# Side-chain swaps in a minibinder against a MutT/nudix family protein

The starting design is a 67-residue minibinder that sets two helices against its target, a MutT/nudix family protein from Bacillota. All structures and binding outcomes here are computed predictions, and none comes from an experiment.

Target sequence: MGYIMDLRKELPNPHRQLIMCSAGIIIIDKKGRVLLQKRTDNNKWGLPGGSLELGESFEEAAIREAYEEVGLKVKSLSLFNVYSGKECYNKYPNGDEIYNASSIFISNDYEGEVVLDGEESADAVFFNKIDIPPLEEVNPPDRIVIKDIIEKLNIEKYI

Starting design: GMTPKDREDNRADQGHAERTRAKLLRAMDSLRLEPDPGSEAARYGRDQITRAARRLAKLLQKIAARQ

Here is the predicted structure of the unmutated complex.
């Protein structure tokens, strides 16, 4: 049940700008590498994540999206940062416009191995911080988070 | 028979399938309303339909395999 999609069906202009609540997650492996996925819709790298469903907490959304997009069952997580405002704007090819209000979590406590189904995520790779793709290859809403990962994340806390 | 893990996984995959079906139906509606079949929006809509349909089939196969 996609709340935003259901809402857009009811709007006179179904593509109008909306604020969307979303959650994403920084998954760190035992070597301190960060999981990024390549989105099928624009072929840009980003974090696992997506919009909240009705009644869902940010944590629940992050856990659900990790399972749905990359097949990992996150067992515990903590808040990394919250992002909103003009830098969190995105326009999809179908004309939909969103300003994301996003909570980004971090976890090194998960089960399973990455499962790439090919339909939501075209690729998924654990990157060393120094090998993270350049920002032009990063999904625009994820760029500010990736900057913070590079500049602020203390990897050693999660090894 | 189904283990507790299989039941939990099926519930999660059933939720994913329901959301995928919703995405599929939205993409079909949007494409039907798109005036230019050669537009970027129309191409995006066809791609979304194809990917959602394939994902839904995979999810249903996973659920069936656990039963």
């Amino acid at each position: 049940m996609g709340y935003i999609m259901d809402l857009r069906k009811e709007l006179p202009n179904p593509h109008r700008q909306l604020i969307m609540c979303s959650a994403g997650i920084i998954i760190i492996d035992k070597k301190g590498r960060v999981l990024l996925q390549k989105r099928t819709d624009n072929n840009k790298w980003g974090l696992p994540g997506g919009s909240l469903e009705l009644g869902e907490s940010f944590e629940e959304a992050a856990i659900r999206e990790a399972y749905e997009e990359v097949g990992l069952k996150v067992k515990s997580l903590s808040l990394f940062n919250v992002y909103s405002g003009k830098e969190c704007y995105n326009k999809y090819p179908n004309g939909d416009e969103i300003y994301n209000a996003s909570s980004i979590f971090i976890s090194n406590d998960y089960e399973g191995e990455v499962v790439l189904d090919g339909e939501e995520s075209a690729d998924a790779v654990f990157f060393n911080k120094i090998d993270i793709p350049p920002l032009e290859e990063v999904n625009p809403p994820d760029r500010i988070v990736i900057k913070d990962i590079i500049e602020k994340l203390n990897i050693e806390k999660y090894i | 028979g189904m283990t507790p893990k299989d039941r939990e996984d099926n519930r999660a995959d059933q939720g994913h399938a329901e959301r995928t079906r919703a995405k599929l139906l939205r993409a079909m509606d949007s494409l039907r309303l798109e005036p230019d079949p050669g537009s970027e929006a129309a191409r995006y809509g066809r791609d979304q339909i194809t990917r959602a349909a394939r994902r839904l089939a995979k999810l249903l196969q996973k659920i069936a395999a656990r039963q």

Binder helix 1 lies along the target's helical residues Met5, Arg8, Arg64, Tyr67 and Glu68. Binder helix 2 meets target loops, at Pro93 and Asn94 and from Asp117 to the acidic pair Glu119 and Glu120. Each variant makes one swap in the binder and is compared with the reference, the best design up to that point.

## 1. Asp13Trp

Binder Asp13, on helix 1, rests against target Tyr67 and hydrogen-bonds to it. What happens with tryptophan in its place?

Result: The variant underperforms in silico, and Asp13 stays. No reliable pose emerges, but the bulky ring probably cannot reproduce the small carboxylate's hydrogen bond.

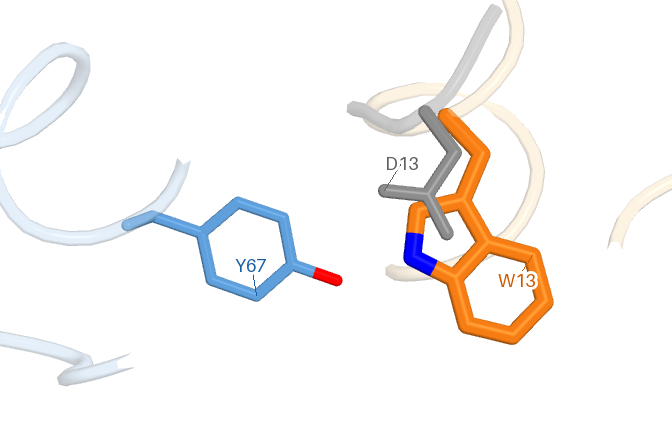
Asp13Trp laid onto the reference pose near target Tyr67, with the old side chain gray, the new one orange and the target's residues blue. Throughout, dashed lines are the polar contacts of just the one model drawn; the text goes by what most predictions agree on, which may be fewer bonds.

## 2. Arg19Met

On helix 1, binder Arg19 forms a salt bridge with target Glu68 and touches target Met1, Glu53 and the like-charged Arg64. How does uncharged methionine compare?

Result: Computed binding goes down, so the swap is dropped. The variant's placement is uncertain. Losing the salt bridge may cost more than is saved by easing repulsion from Arg64.

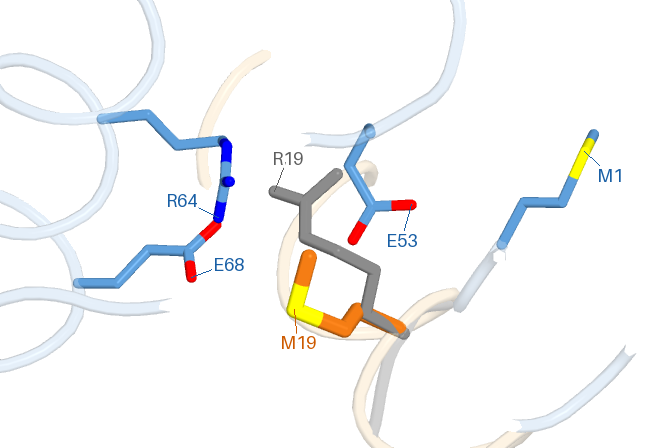
Arg19Met laid onto the reference pose, with target Met1, Glu53, Arg64 and Glu68.

## 3. Lys58Ala

Binder Lys58, on helix 2, pairs with target Glu119 and hydrogen-bonds to the backbone of target Asp117. What does trimming it to alanine do?

Result: This is a poorer predicted binder, and the reference is unchanged. There is no dependable pose to inspect, though alanine presumably lacks both the reach and the charge to hold this acidic loop.

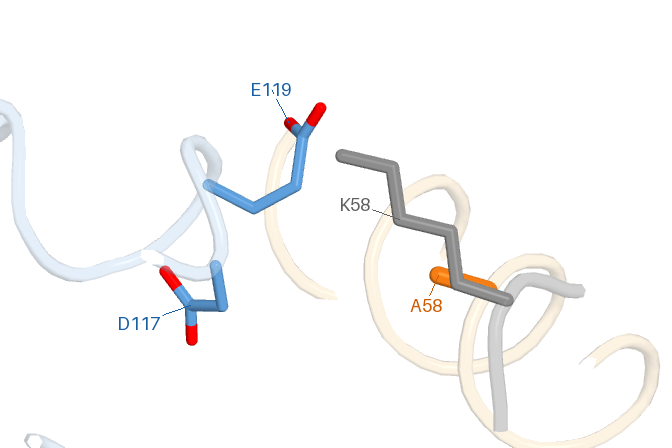
Lys58Ala with target Asp117 and Glu119.

## 4. Arg51Glu

Binder Arg51, also on helix 2, lies against target Glu119. What follows when glutamate reverses its charge?

Result: The swap brings a predicted loss and is set aside. The complex cannot be modelled with confidence, but repulsion between the new carboxylate and Glu119 is a plausible cause.

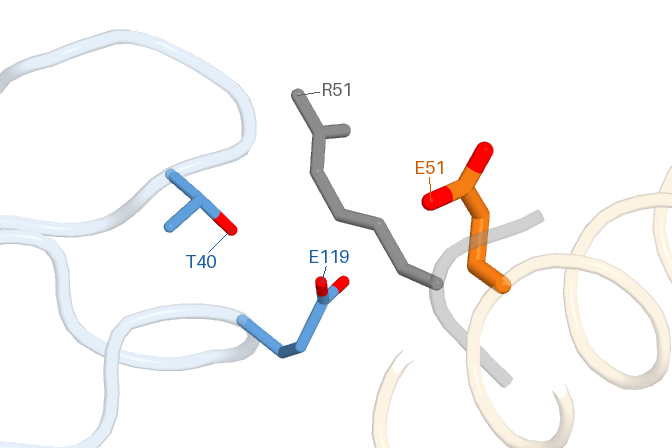
Arg51Glu with target Thr40 and Glu119.

## 5. Arg26Tyr

Binder Arg26, on helix 1, makes a salt bridge with target Asp96 while touching target Met5 and the similarly positive Arg8. How does tyrosine fare here?

Result: The variant outperforms the starting design in silico and becomes the reference. Tyr26 sits against target Met5, Arg8 and Lys9 and hydrogen-bonds to Asp96. The likely benefit is that a neutral side chain keeps contact with this basic patch without being repelled by it.

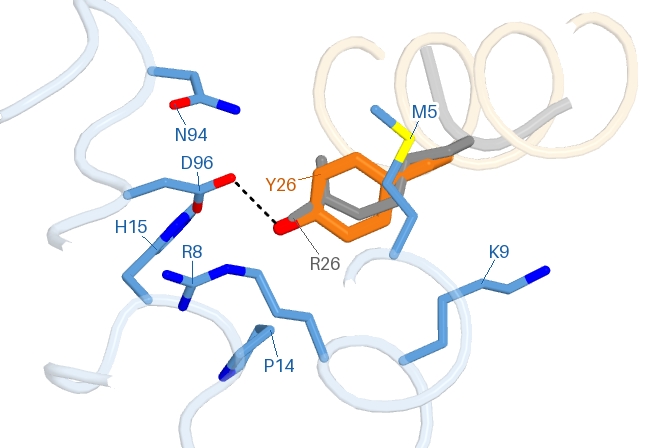
Arg26Tyr with target residues including Met5, Arg8, Lys9 and Asp96.

## 6. Gly45Tyr

Binder Gly45, on helix 2, has no consistent contact with the target. What comes of putting a tyrosine there?

Result: Computed binding goes up, and Tyr45 joins Tyr26 in the reference. The new side chain leans on target Asn94 and hydrogen-bonds to it, and binder Ala41 now touches Asn94 too. Meanwhile, binder Tyr26 loses its contact with target Arg8 and its hydrogen bond to Asp96. A fuller grip on the Asn94 loop seems to outweigh those losses, and replacing flexible glycine may also steady the helix.

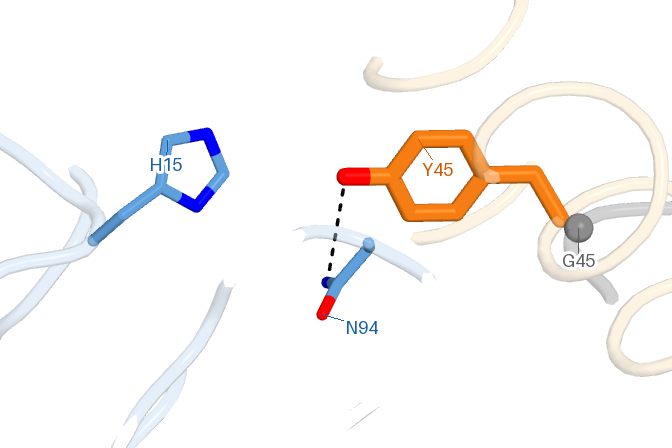
Gly45Tyr with target His15 and Asn94.

## 7. Tyr26Asn

Binder Tyr26 now rests on target Met5 and Lys9. How does the smaller asparagine compare?

Result: Predicted binding is about the same, so the reference keeps Tyr26. Asn26 touches both residues and adds a hydrogen bond to Lys9. This suggests that the earlier gain owes more to removing arginine's charge than to adding an aromatic ring.

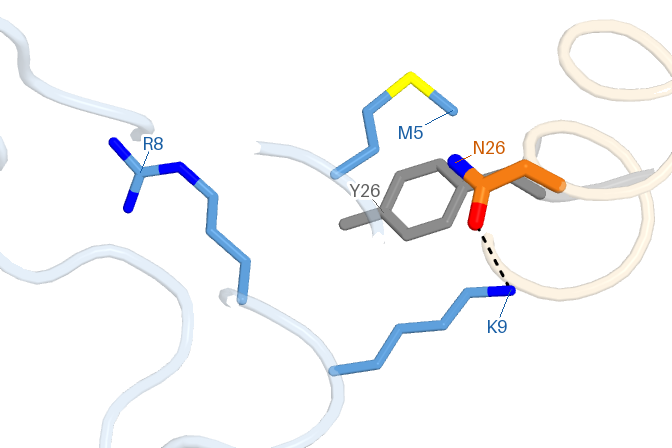
Tyr26Asn with target Met5, Arg8 and Lys9.

## 8. Arg19Gln

In the current reference, binder Arg19 pairs with target Glu68, touches target Glu53 and remains near target Arg64. What is the effect of polar, neutral glutamine?

Result: The predicted loss is large, and Arg19 stays. No trustworthy pose is found. Since neither methionine nor glutamine stands in for arginine, its positive charge beside Glu68 is probably what counts.

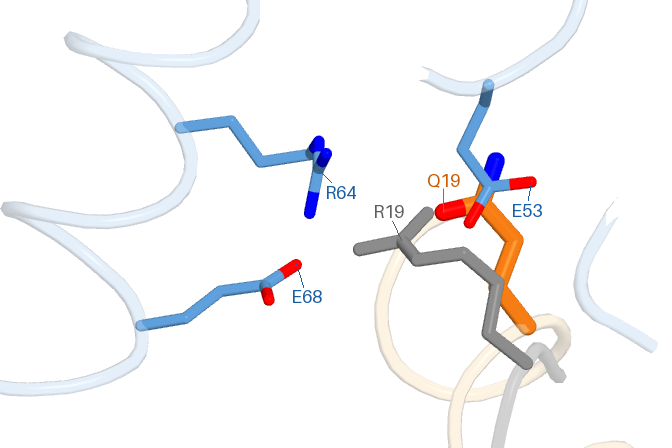
Arg19Gln with target Glu53, Arg64 and Glu68.

## 9. Ala12Leu

Binder Ala12, on helix 1, touches target Tyr67. What happens when it grows into leucine?

Result: The variant is a better predicted binder, and Leu12 is carried forward. Its partner is still Tyr67, so no new target residue accounts for the gain. The larger hydrophobic side chain may simply cover more of the aromatic ring.

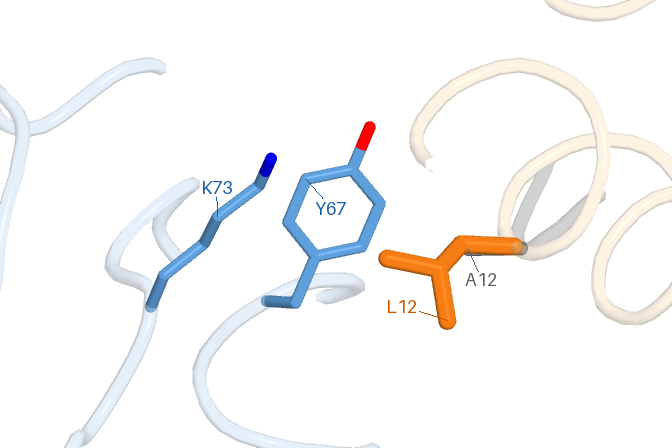
Ala12Leu with target Tyr67 and Lys73.

## 10. Asp13Val

Next to the new leucine, binder Asp13 still contacts target Tyr67 and hydrogen-bonds to it. How does hydrophobic valine do at this position?

Result: Computed binding falls sharply, and the swap is discarded. Val13 only grazes Tyr67, and its side chain cannot form the hydrogen bond. Together with the tryptophan variant, this points to a need for a compact hydrogen-bond acceptor. Valine's modest fit to helices could add to the cost.

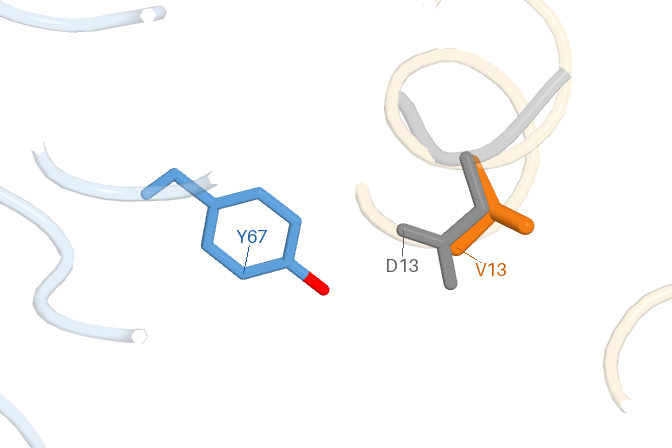
Asp13Val with target Tyr67.

## 11. Lys58Arg

Binder Lys58 continues to engage target Glu119 and the backbone of target Asp117. What changes with arginine?

Result: The two designs are roughly level in silico, and Lys58 remains. Arg58 keeps both interactions and adds a salt bridge to Asp117, with no evident benefit. Given the loss with alanine, a long, positive side chain appears to be the requirement.

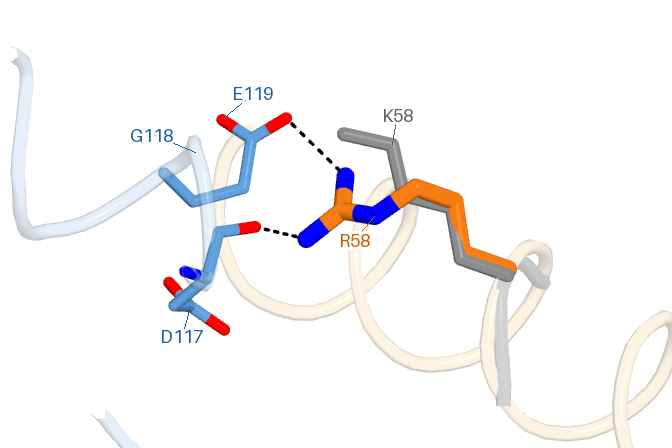
Lys58Arg with target Asp117, Gly118 and Glu119.

## 12. Arg51Lys

Binder Arg51 now lies against target Thr40 and Asp41, with hydrogen bonds to the Thr40 side chain and to the target backbone at Thr40 and Glu119. How does lysine fare in its place?

Result: Computed binding holds about steady, and the reference retains Arg51. Lys51 hydrogen-bonds to Thr40 and touches Glu119, without the backbone bonds. Because lysine is tolerated and glutamate is not, charge seems to matter more than the exact hydrogen-bond pattern.

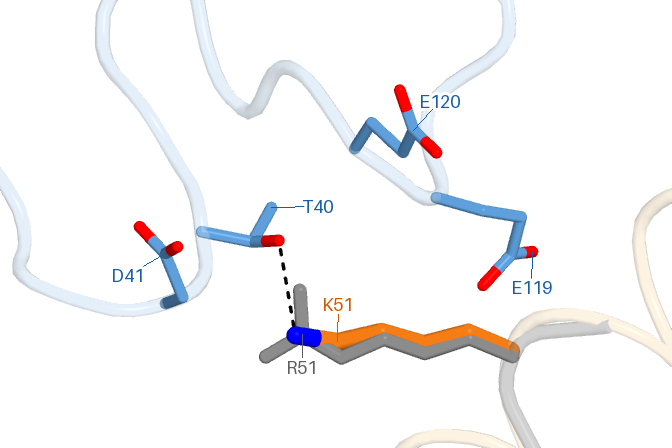
Arg51Lys with target Thr40, Asp41, Glu119 and Glu120.

## 13. Asp9Asn

Binder Asp9, on helix 1, forms a salt bridge with target Lys73. What does its neutral counterpart, asparagine, do?

Result: There is no clear predicted gain or loss, and Asp9 stays. Asn9 hydrogen-bonds to Lys73, and binder Lys5 no longer sits near that like-charged target residue. A neutral polar contact may be enough, perhaps helped by the reduced repulsion.

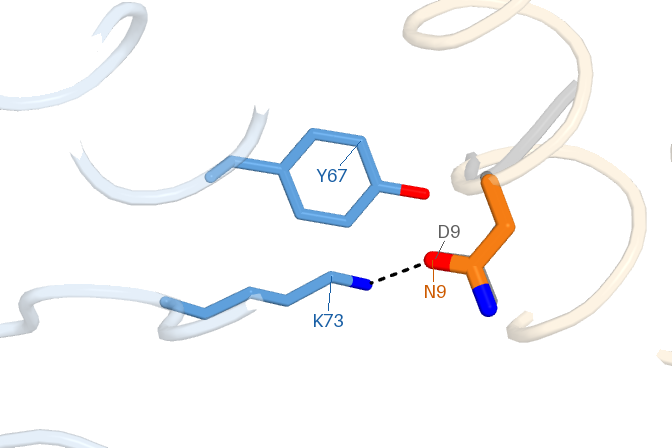
Asp9Asn with target Tyr67 and Lys73.

## 14. Lys23Tyr

Binder Lys23, on helix 1, touches target Met5 and makes a salt bridge with target Glu120. How does tyrosine compare?

Result: The variant is a comparable predicted binder, leaving Lys23 in the reference. Tyr23 gives up the salt bridge and settles against target Met1 and Met5. Added nonpolar contact plausibly offsets the missing charge pair.

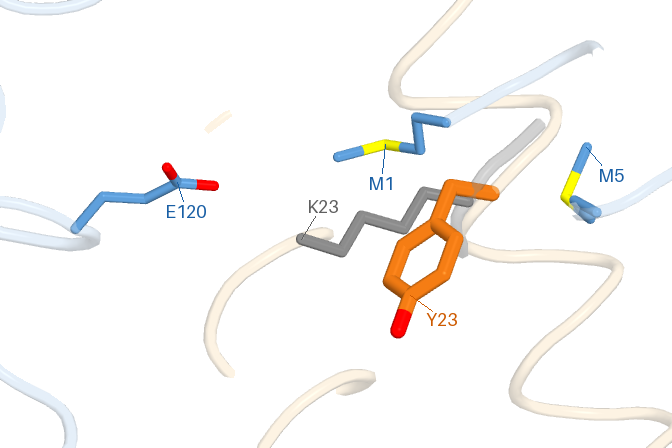
Lys23Tyr with target Met1, Met5 and Glu120.

## 15. Asp9Val

Binder Asp9 is still paired with target Lys73. What follows when valine replaces it?

Result: This variant underperforms in silico and is not kept. Val9 loses the link to Lys73 and makes only glancing contact with target Tyr67. Binder Lys5 is again clear of Lys73, as it is with asparagine, so the difference between the two swaps probably lies in keeping a polar partner for Lys73.

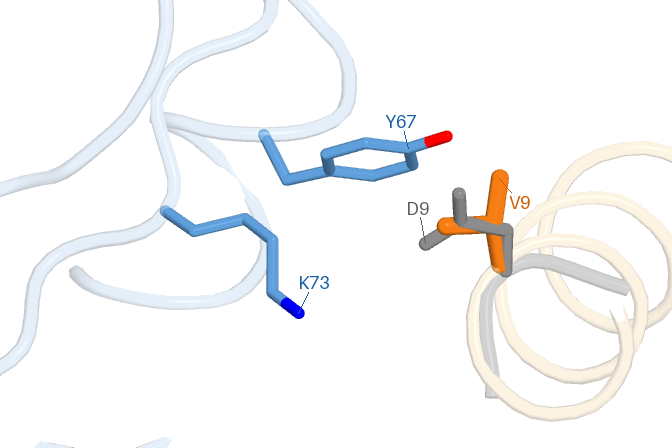
Asp9Val with target Tyr67 and Lys73.

## 16. Tyr44Trp

Binder Tyr44, on helix 2, lies over target Pro93 and Asn94. What is the effect of tryptophan's larger ring system?

Result: Predicted binding is essentially unchanged, and Tyr44 stays. Trp44 keeps both contacts and also reaches target Tyr92. Either aromatic side chain seems to cover this loop adequately.

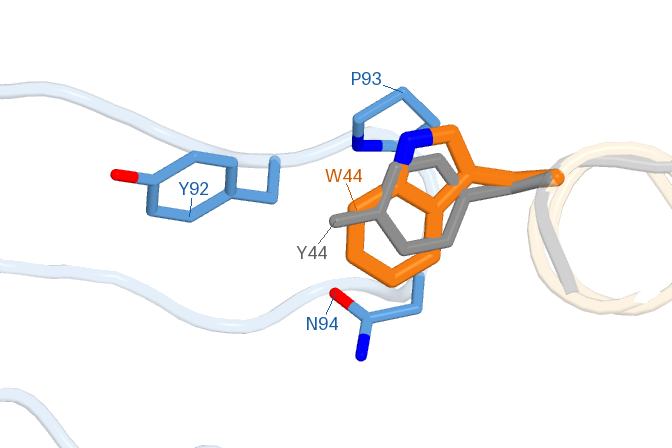
Tyr44Trp with target Tyr92, Pro93 and Asn94.

## Which design ranks highest?

The best design of the series carries Ala12Leu, Arg26Tyr and Gly45Tyr. It is a far better predicted binder than the starting design, and its interface is modelled with confidence.

Final design: GMTPKDREDNRLDQGHAERTRAKLLYAMDSLRLEPDPGSEAARYYRDQITRAARRLAKLLQKIAARQ

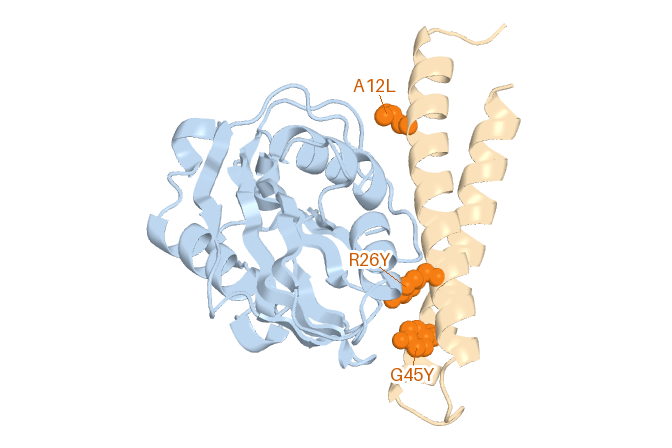
The whole final complex, with the target pale blue, the binder pale orange and the side chains that differ from the start as orange spheres.

## What does this target want from a binder?

On binder helix 1, the predictions favor keeping Asp13 for its hydrogen bond to target Tyr67 and Arg19 for its salt bridge to target Glu68. They prefer leucine to alanine at position 12, against Tyr67, and a polar partner for target Lys73 at position 9, either aspartate or asparagine. Position 26, by the target's basic Arg8 and Lys9, suits a neutral residue such as tyrosine or asparagine, while position 23 accepts lysine or tyrosine.

On binder helix 2, the predictions favor aromatic side chains against the target's Pro93 and Asn94 loop: tyrosine at 45, and tyrosine or tryptophan at 44. Toward the acidic loop around target Glu119, they favor lysine or arginine at 51 and 58. Binder Arg54 and Arg55 also contact that loop, though no variant tests them.

The choices to avoid, judging by computed binding, are nonpolar replacements at binder positions 9 and 13, loss of the positive charge at 19, arginine at 26, an acidic residue at 51 and a short, uncharged side chain at 58.